A minibinder against a radical SAM core domain-containing protein

The starting binder covered a surface formed mainly by the target's C-terminal stretch, where exposed backbone and hydrophobic side chains lay among charged residues, along with a nearby tryptophan. The target was a radical SAM core domain-containing protein, possibly a single domain of it, and the binder was 87 residues long.

Target sequence: METNGYGLTSKNLDRLKFSGVDAFWLDIKAYDDRVHRRLTGCSNERILRLPQEIRKRGFVLEVLSLFIPGWVEGDQIEKIARILVDMDPQIPYTILAFFPEYQLKDVPSPSLKQMLGAYERVKSLGLMNVRLGNIGRFVRTAEEFELVKNLL

Starting binder sequence: MRREKTEDVTYAGVTFTLRAIYEDDEVYASAEDEDGDVYVITDNFTPLPDGLMAGLRYAIGSYVEVEVFLFDKDGRLVVLFEWVTPR

Backbone model:
């Protein structure tokens, strides 16, 4: 189940477990609460605790975060990854390249260098199952495709 | 359950039908040219007509993400096919 964690209270997690939901793909938008509020309108305090709340109920947890140049970069992604490593270094974490939408239309997609830098920061923490997504937003050549295909 | 997405793409006046299929926790991709010839696209490069090279990248987790890349003869990305579907 893909989710931004909105509405995943303890009561709703218990109801979902009873109904037979097995897994979540949790979108953590930002580690910095000010950035999280600017992106979503909501605090991230409960969202940052959700990995533990999901795992302790026996769900499978996978996490994703967008790399958004100028907003959410390698430093915040590393802090999110530390939460995951402290729980279980096997938790799958996907770093997605941002793509301009209705909002943030002036913000470009991240570069290959930015995405690889974030990847290496997270791998250096000991997180073992790290992936890059939205590859077409930062891979422009066949040589670059070859470089990154084993990271996927 | 079997899911698929198709998209017609045109490069340099040539049209291909790109197809991705998710079935039984496996991803398959192909290109069909205007003559009806079908080229299976793998995670290695697959040669296509007119000097194009195709590459497949996919991930299977809670969601299935599929990307097909078409590169020109100089190795530049000219077409990107993207598909995300629930597992």
């Amino acid at each position: 189940m893909e989710t931004n964690g909105y509405g995943l209270t303890s009561k709703n997690l218990d109801r979902l477990k009873f109904s037979g939901v097995d897994a979540f793909w949790l979108d953590i938008k930002a580690y910095d609460d000010r950035v999280h509020r600017r992106l979503t309108g909501c605090s991230n305090e409960r969202i940052l605790r959700l990995p533990q709340e999901i795992r302790k109920r026996g769900f499978v947890l996978e996490v994703l975060s967008l790399f958004i140049p100028g907003w959410v970069e390698g430093d915040q992604i590393e802090k999110i990854a530390r939460i995951l490593v402290d729980m279980d270094p096997q938790i799958p974490y996907t770093i997605l390249a941002f793509f301009p939408e209705y909002q943030l239309k002036d913000v470009p997609s991240p570069s290959l260098k930015q995405m690889l830098g974030a990847y290496e920061r997270v791998k250096s923490l000991g997180l073992m199952n790290v992936r890059l997504g939205n590859i077409g937003r930062f891979v422009r050549t066949a040589e670059e495709f070859e470089l990154v295909k084993n990271l996927l | 359950m079997r899911r698929e997405k198709t998209e017609d793409v045109t490069y340099a006046g040539v049209t291909f039908t790109l197809r991705a299929i998710y079935e039984d926790d496996e991803v398959y991709a192909s290109a069909e040219d205007e003559d009806g010839d079908v080229y299976v696209i793998t995670d290695n490069f697959t040669p296509l007509p007119d000097g194009l090279m195709a590459g497949l990248r996919y991930a299977i987790g809670s969601y299935v993400e599929v990307e097909v890349f078409l590169f020109d003869k100089d190795g530049r990305l000219v077409v990107l096919f993207e598909w995300v579907t629930p597992r």

All structures were models, and every binding outcome was predicted from them rather than measured. Each design was built from the incumbent, the best design up to that point, and compared with it.

Design 1. L to Q at position 80 gave a binder predicted to be weaker than the incumbent. L80, on strand 8 of the binder, had packed against target G136, and the variant had no reliable pose. Glycine leaves backbone exposed for a neighbor to cover, and leucine probably suited that spot better than a polar amide. The starting design remained the incumbent.

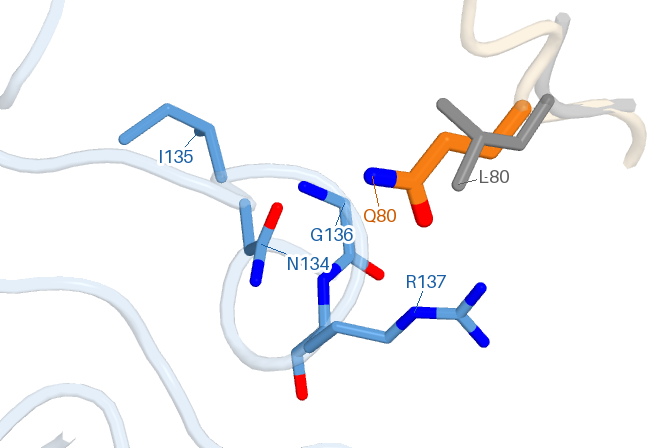
L to Q at position 80, overlaid on the earlier pose near target N134 to R137, with the old side chain gray, the new one orange and target residues blue. Dashes in these pictures mark polar contacts in a single prediction; some don't hold up in repeat predictions, and the text doesn't count them.

Design 2. With F to V at position 69 and L to E at position 77, the design was predicted to bind worse. Binder F69, on strand 7, had rested against target I135, G136, V139 and F145. Binder L77, in a loop, had packed on target R140 and made a backbone-to-backbone hydrogen bond with it. The variant could not be placed with confidence. Either the smaller valine or the new charge could have been responsible, and neither replacement was kept.

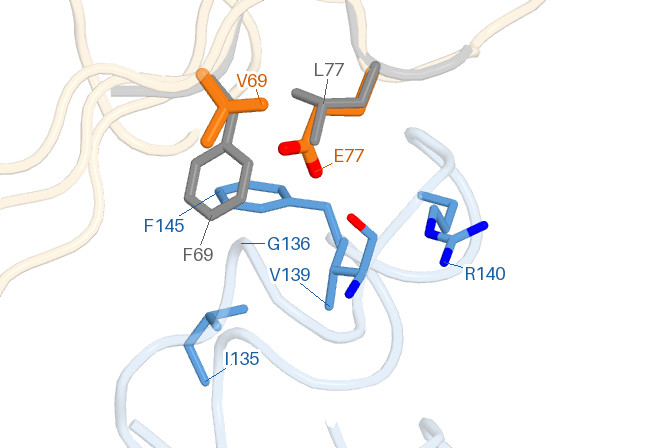
F to V at position 69 and L to E at position 77, overlaid on the earlier pose with target I135, G136, V139, R140 and F145.

Design 3. R to A at position 57 improved predicted affinity. On binder strand 6, R57 had hydrogen-bonded to the backbone of target L132 and packed on I135 and L152, whereas alanine only grazed I135, F145 and L152. Binder Y63 gained a hydrogen bond to target E2, while binder E65 lost its bond to the target's N134 backbone. The contacts did not clearly explain the gain, though removing a bulky charge from hydrophobic surroundings may have helped. This design became the incumbent.

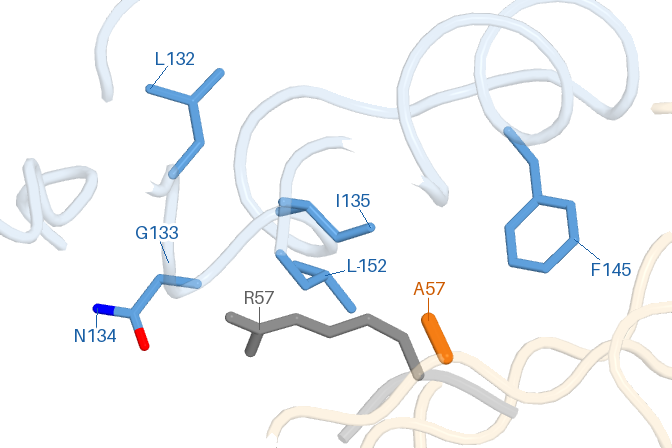
R to A at position 57, with target L132 to I135, F145 and L152.

Design 4. By the model's reckoning, L to N at position 77 made a much weaker binder. No dependable pose remained. Asparagine has the same backbone groups that leucine used to bond with target R140, so the loss probably came from the side chain. Leucine can lie against the hydrocarbon stem of an arginine, a role that suits a short amide poorly. L77 stayed.

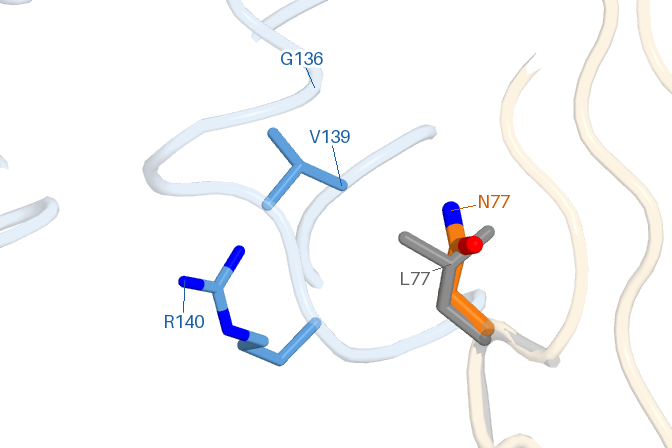
L to N at position 77, overlaid on the earlier pose with target G136, V139 and R140.

Design 5. There was reason to expect that G to A at position 55 made binding far weaker. Binder G55, on strand 6, had only brushed target F145, yet adding a methyl group left the pose uncertain. There may have been no room for a side chain, or the strand may have needed glycine's backbone freedom. The glycine was retained.

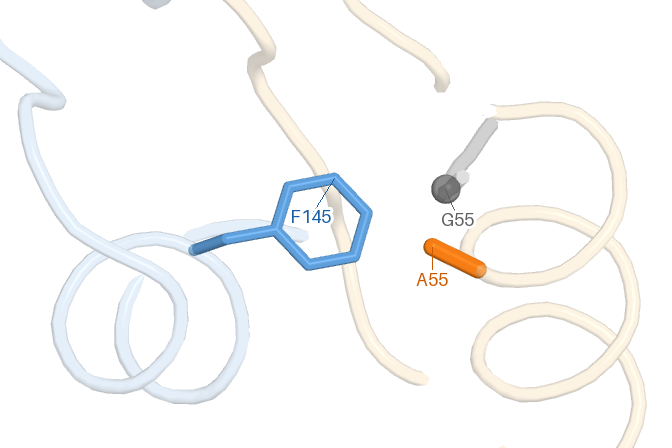
G to A at position 55, overlaid on the earlier pose beside target F145.

Design 6. The variant with V to E at position 14 and E to Q at position 82, set against the incumbent, was a far stronger binder in the prediction. Position 14, on binder strand 2, had no steady target contact before or after. On strand 8, E82's salt bridge with target R137 gave way to hydrogen bonds from Q82 to both N134 and R137. An amide can donate as well as accept hydrogen bonds, which may have suited this pair.

Binder A57 also settled against target L152, and binder E65 packed on target G133 and regained its bond to the N134 backbone. Neither replacement was tried alone, so the credit could not be divided. Both entered the incumbent.

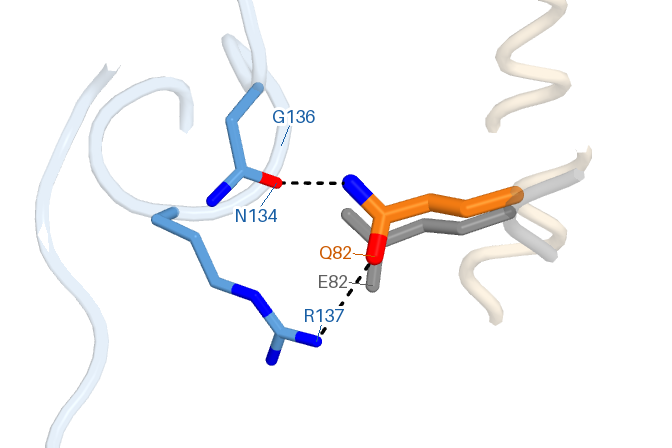
E to Q at position 82, with target N134, G136 and R137.

Design 7. F to I at position 45 and F to Q at position 69 together produced a much weaker predicted binder. F45, in a binder loop, had packed on target A142, F145 and E146, so both phenylalanines had touched target F145. Without them, the model found no convincing pose. Lost hydrophobic coverage was a plausible cause, although each replacement's share was unknown. Both were dropped.

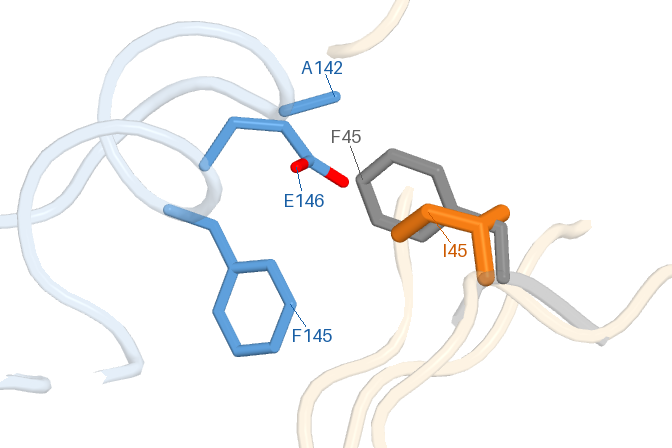
F to I at position 45, overlaid on the earlier pose with target A142, F145 and E146.

Design 8. L to N at position 77, tried on the updated incumbent, was predicted to bind far worse. The pose again became unreliable, so the replacements at positions 14 and 82 apparently could not make up for losing leucine against target R140. The incumbent stood.

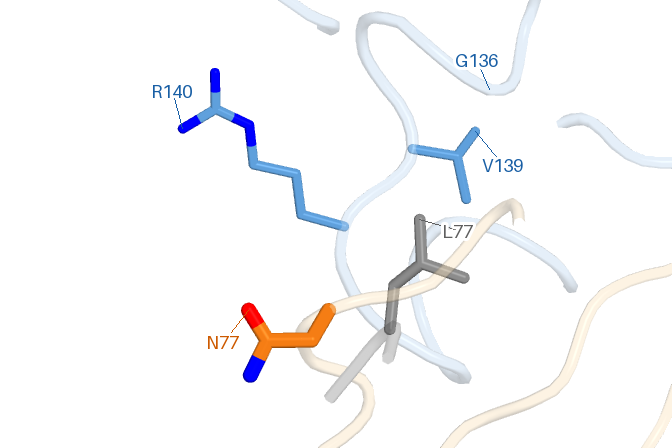
L to N at position 77, overlaid on the earlier pose near target G136, V139 and R140.

Design 9. With G to L at position 61 and Q to T at position 82, computed affinity worsened sharply. G61, in a binder loop, had lightly touched target E62 and R131, and leucine instead packed on target W25. The shorter T82 held no steady contact where glutamine had bonded to target N134 and R137. The pose shifted, binder A57 and A59 left target L152, and binder I60 lost its backbone hydrogen bond to target R131. Added bulk in the loop, lost reach at position 82, or both may have unseated the binder. Neither replacement was kept.

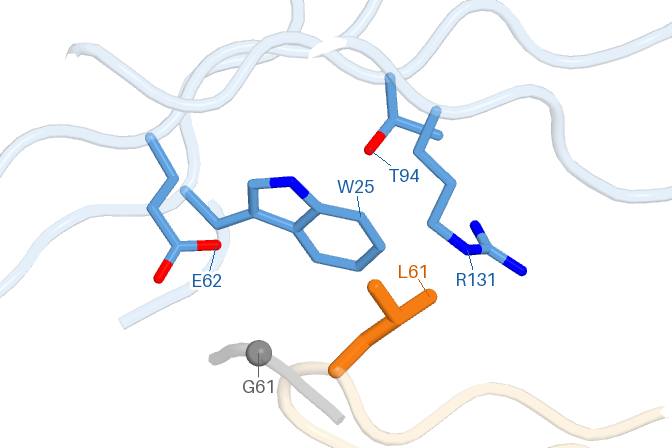
G to L at position 61, with target W25, E62, T94 and R131.

Design 10. By the model's estimate, S to N at position 62 gave a far weaker binder. The serine, in a binder loop, had hydrogen-bonded to target E62 through both backbone and side chain. Asparagine packed on target W25 and E62 without those bonds, and binder E67 lost its bond to the target's N134 backbone. A small hydroxyl probably fitted the glutamate in a way the larger amide could not. Serine stayed.

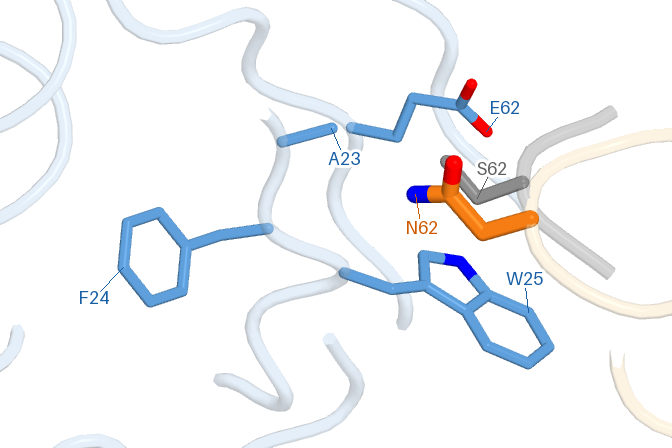
S to N at binder position 62, with target A23, F24, W25 and E62.

Design 11. F to M at position 69 was expected to make binding neither stronger nor weaker. Methionine kept the packing on target I135, V139 and F145, though not G136. Binder A57 gained packing on target F145 and binder E65 on target L152, while binder E67 lost its bond to the N134 backbone. A long hydrophobic side chain thus seemed sufficient here without an aromatic ring. The incumbent kept F69.

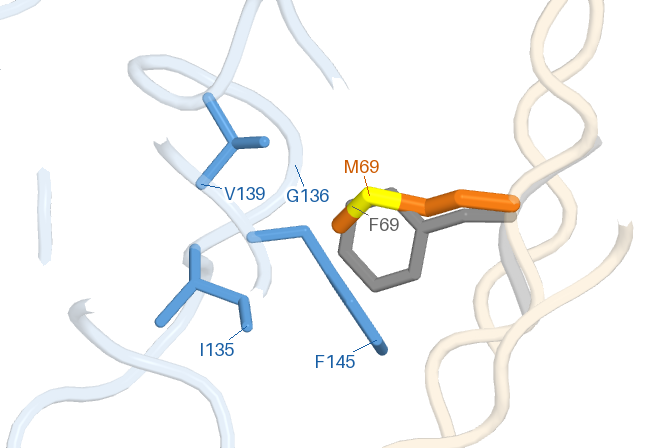
F to M at position 69, with target I135, G136, V139 and F145.

Design 12. The variant with E to M at position 65, set against the incumbent, was a weaker binder in the model. On strand 7, E65 had packed on target G133 and hydrogen-bonded to the N134 backbone. Methionine only skimmed target L96, G133 and N134, and binder E67 also lost its bond to N134. Exposed backbone probably favored a polar partner here, and the replacement was discarded.

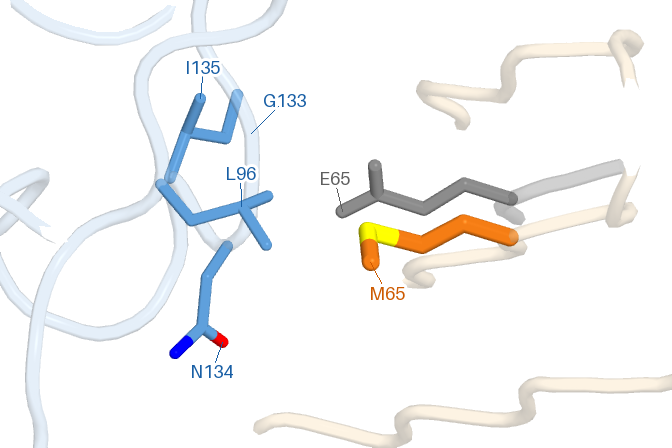
E to M at position 65, with target L96, G133, N134 and I135.

Design 13. E to Q at position 65 with R to D at position 76 yielded a much weaker predicted binder. Q65 kept the hydrogen bond to the target's N134 backbone but lost the packing on G133. In a binder loop, R76 had grazed target R140, and D76 grazed R140 and T141. Binder A57 left target L152, and binder E67 lost its bond to N134. These modest changes did not fully explain so large a drop or show which replacement caused it. Neither was kept.

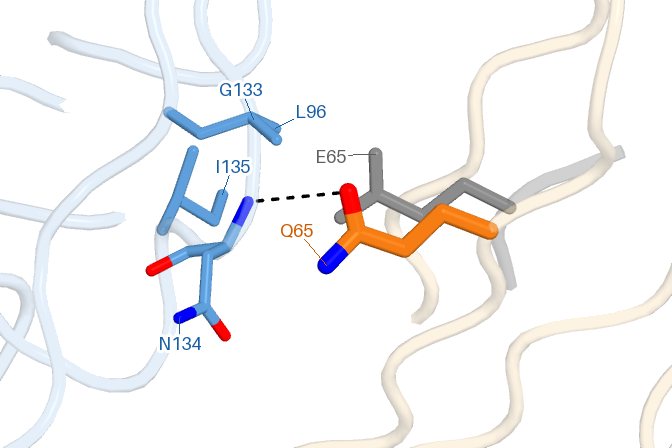
E to Q at position 65, with target L96, G133, N134 and I135.

Design 14. With D to N at position 43 and L to M at position 56, the design was predicted to bind better. N43, in a binder loop, kept aspartate's backbone hydrogen bond to target K149 and added packing against that lysine. Position 56, on strand 6, touched target F145 only lightly with either side chain. The added packing may have helped, but neither replacement was isolated. Both were carried forward in the new incumbent.

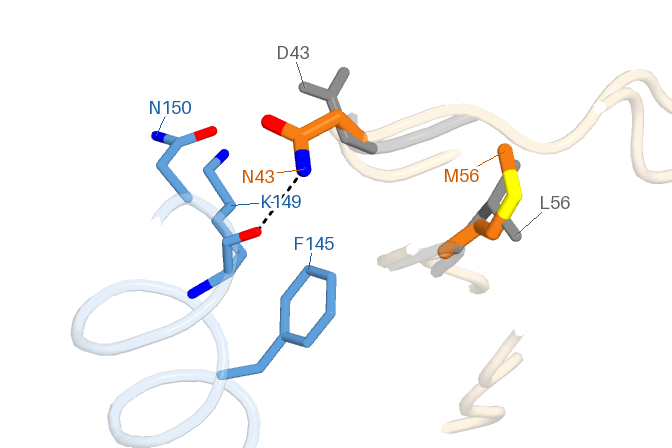
D to N at position 43 and L to M at position 56, with target F145, K149 and N150.

Design 15. L to N at position 77, made on this incumbent, greatly worsened predicted affinity. As in designs 4 and 8, no trustworthy pose remained once the leucine against target R140 was gone. The replacement was rejected.

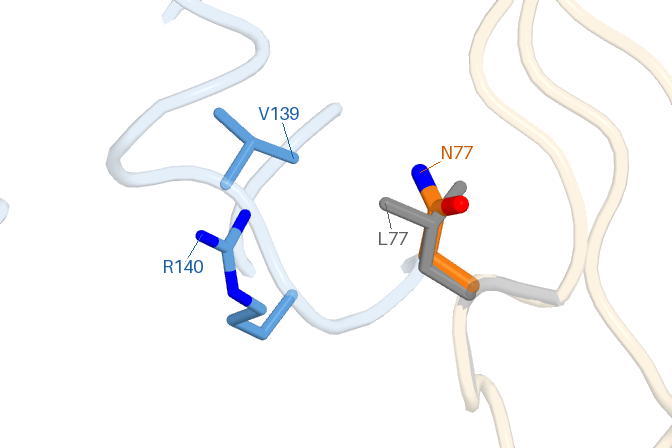
L to N at position 77, overlaid on the earlier pose with target V139 and R140.

Design 16. By the model's reckoning, L to S at position 77 made a far weaker binder. Serine, like asparagine, left the pose unresolved and was not kept. Every replacement tried here was polar or charged, which suggested that hydrophobic bulk covered target R140 or held the binder loop in shape for backbone pairing.

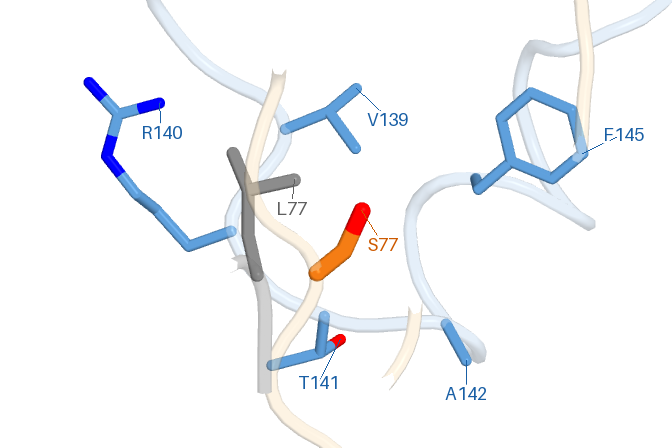
L to S at position 77, overlaid on the earlier pose with target V139 to A142 and F145.

Design 14 was the best overall, with a confidently modeled interface and far stronger predicted binding than the start. It carried V to E at position 14, D to N at position 43, L to M at position 56, R to A at position 57 and E to Q at position 82.

Final binder sequence: MRREKTEDVTYAGETFTLRAIYEDDEVYASAEDEDGDVYVITNNFTPLPDGLMAGMAYAIGSYVEVEVFLFDKDGRLVVLFQWVTPR

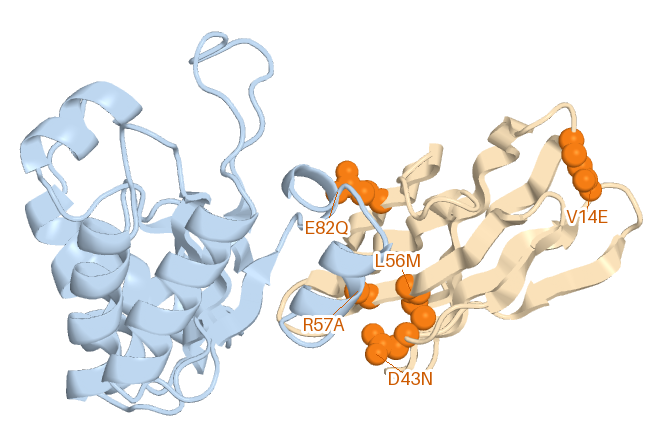
The whole final complex, with the target pale blue, the binder pale orange and side chains that differ from the start as orange spheres.

The predictions favored a hydrophobic center, with binder F45, F69 and F71 around target F145, L80 over target G136 and L77 against target R140. Methionine served equally well at position 69. Small binder residues were preferred elsewhere: glycine at 55, alanine at 57 beside target L152, and serine at 62 for hydrogen bonding to target E62.

Around that center, the favored design placed binder E65 and E67 against the target's backbone from N134 to G136, Q82 against N134 and R137, N43 against K149, and Y63 against E2 and W25. Binder I60, G75 and L77 added backbone hydrogen bonds to target R131, A142 and R140, respectively. The predictions argued against polar side chains at binder positions 77 and 80, added bulk at 55 or 62, and methionine at 65. The disfavored replacements at 45, 61, 76 and 82 came only in pairs, so they warranted caution rather than firm rules.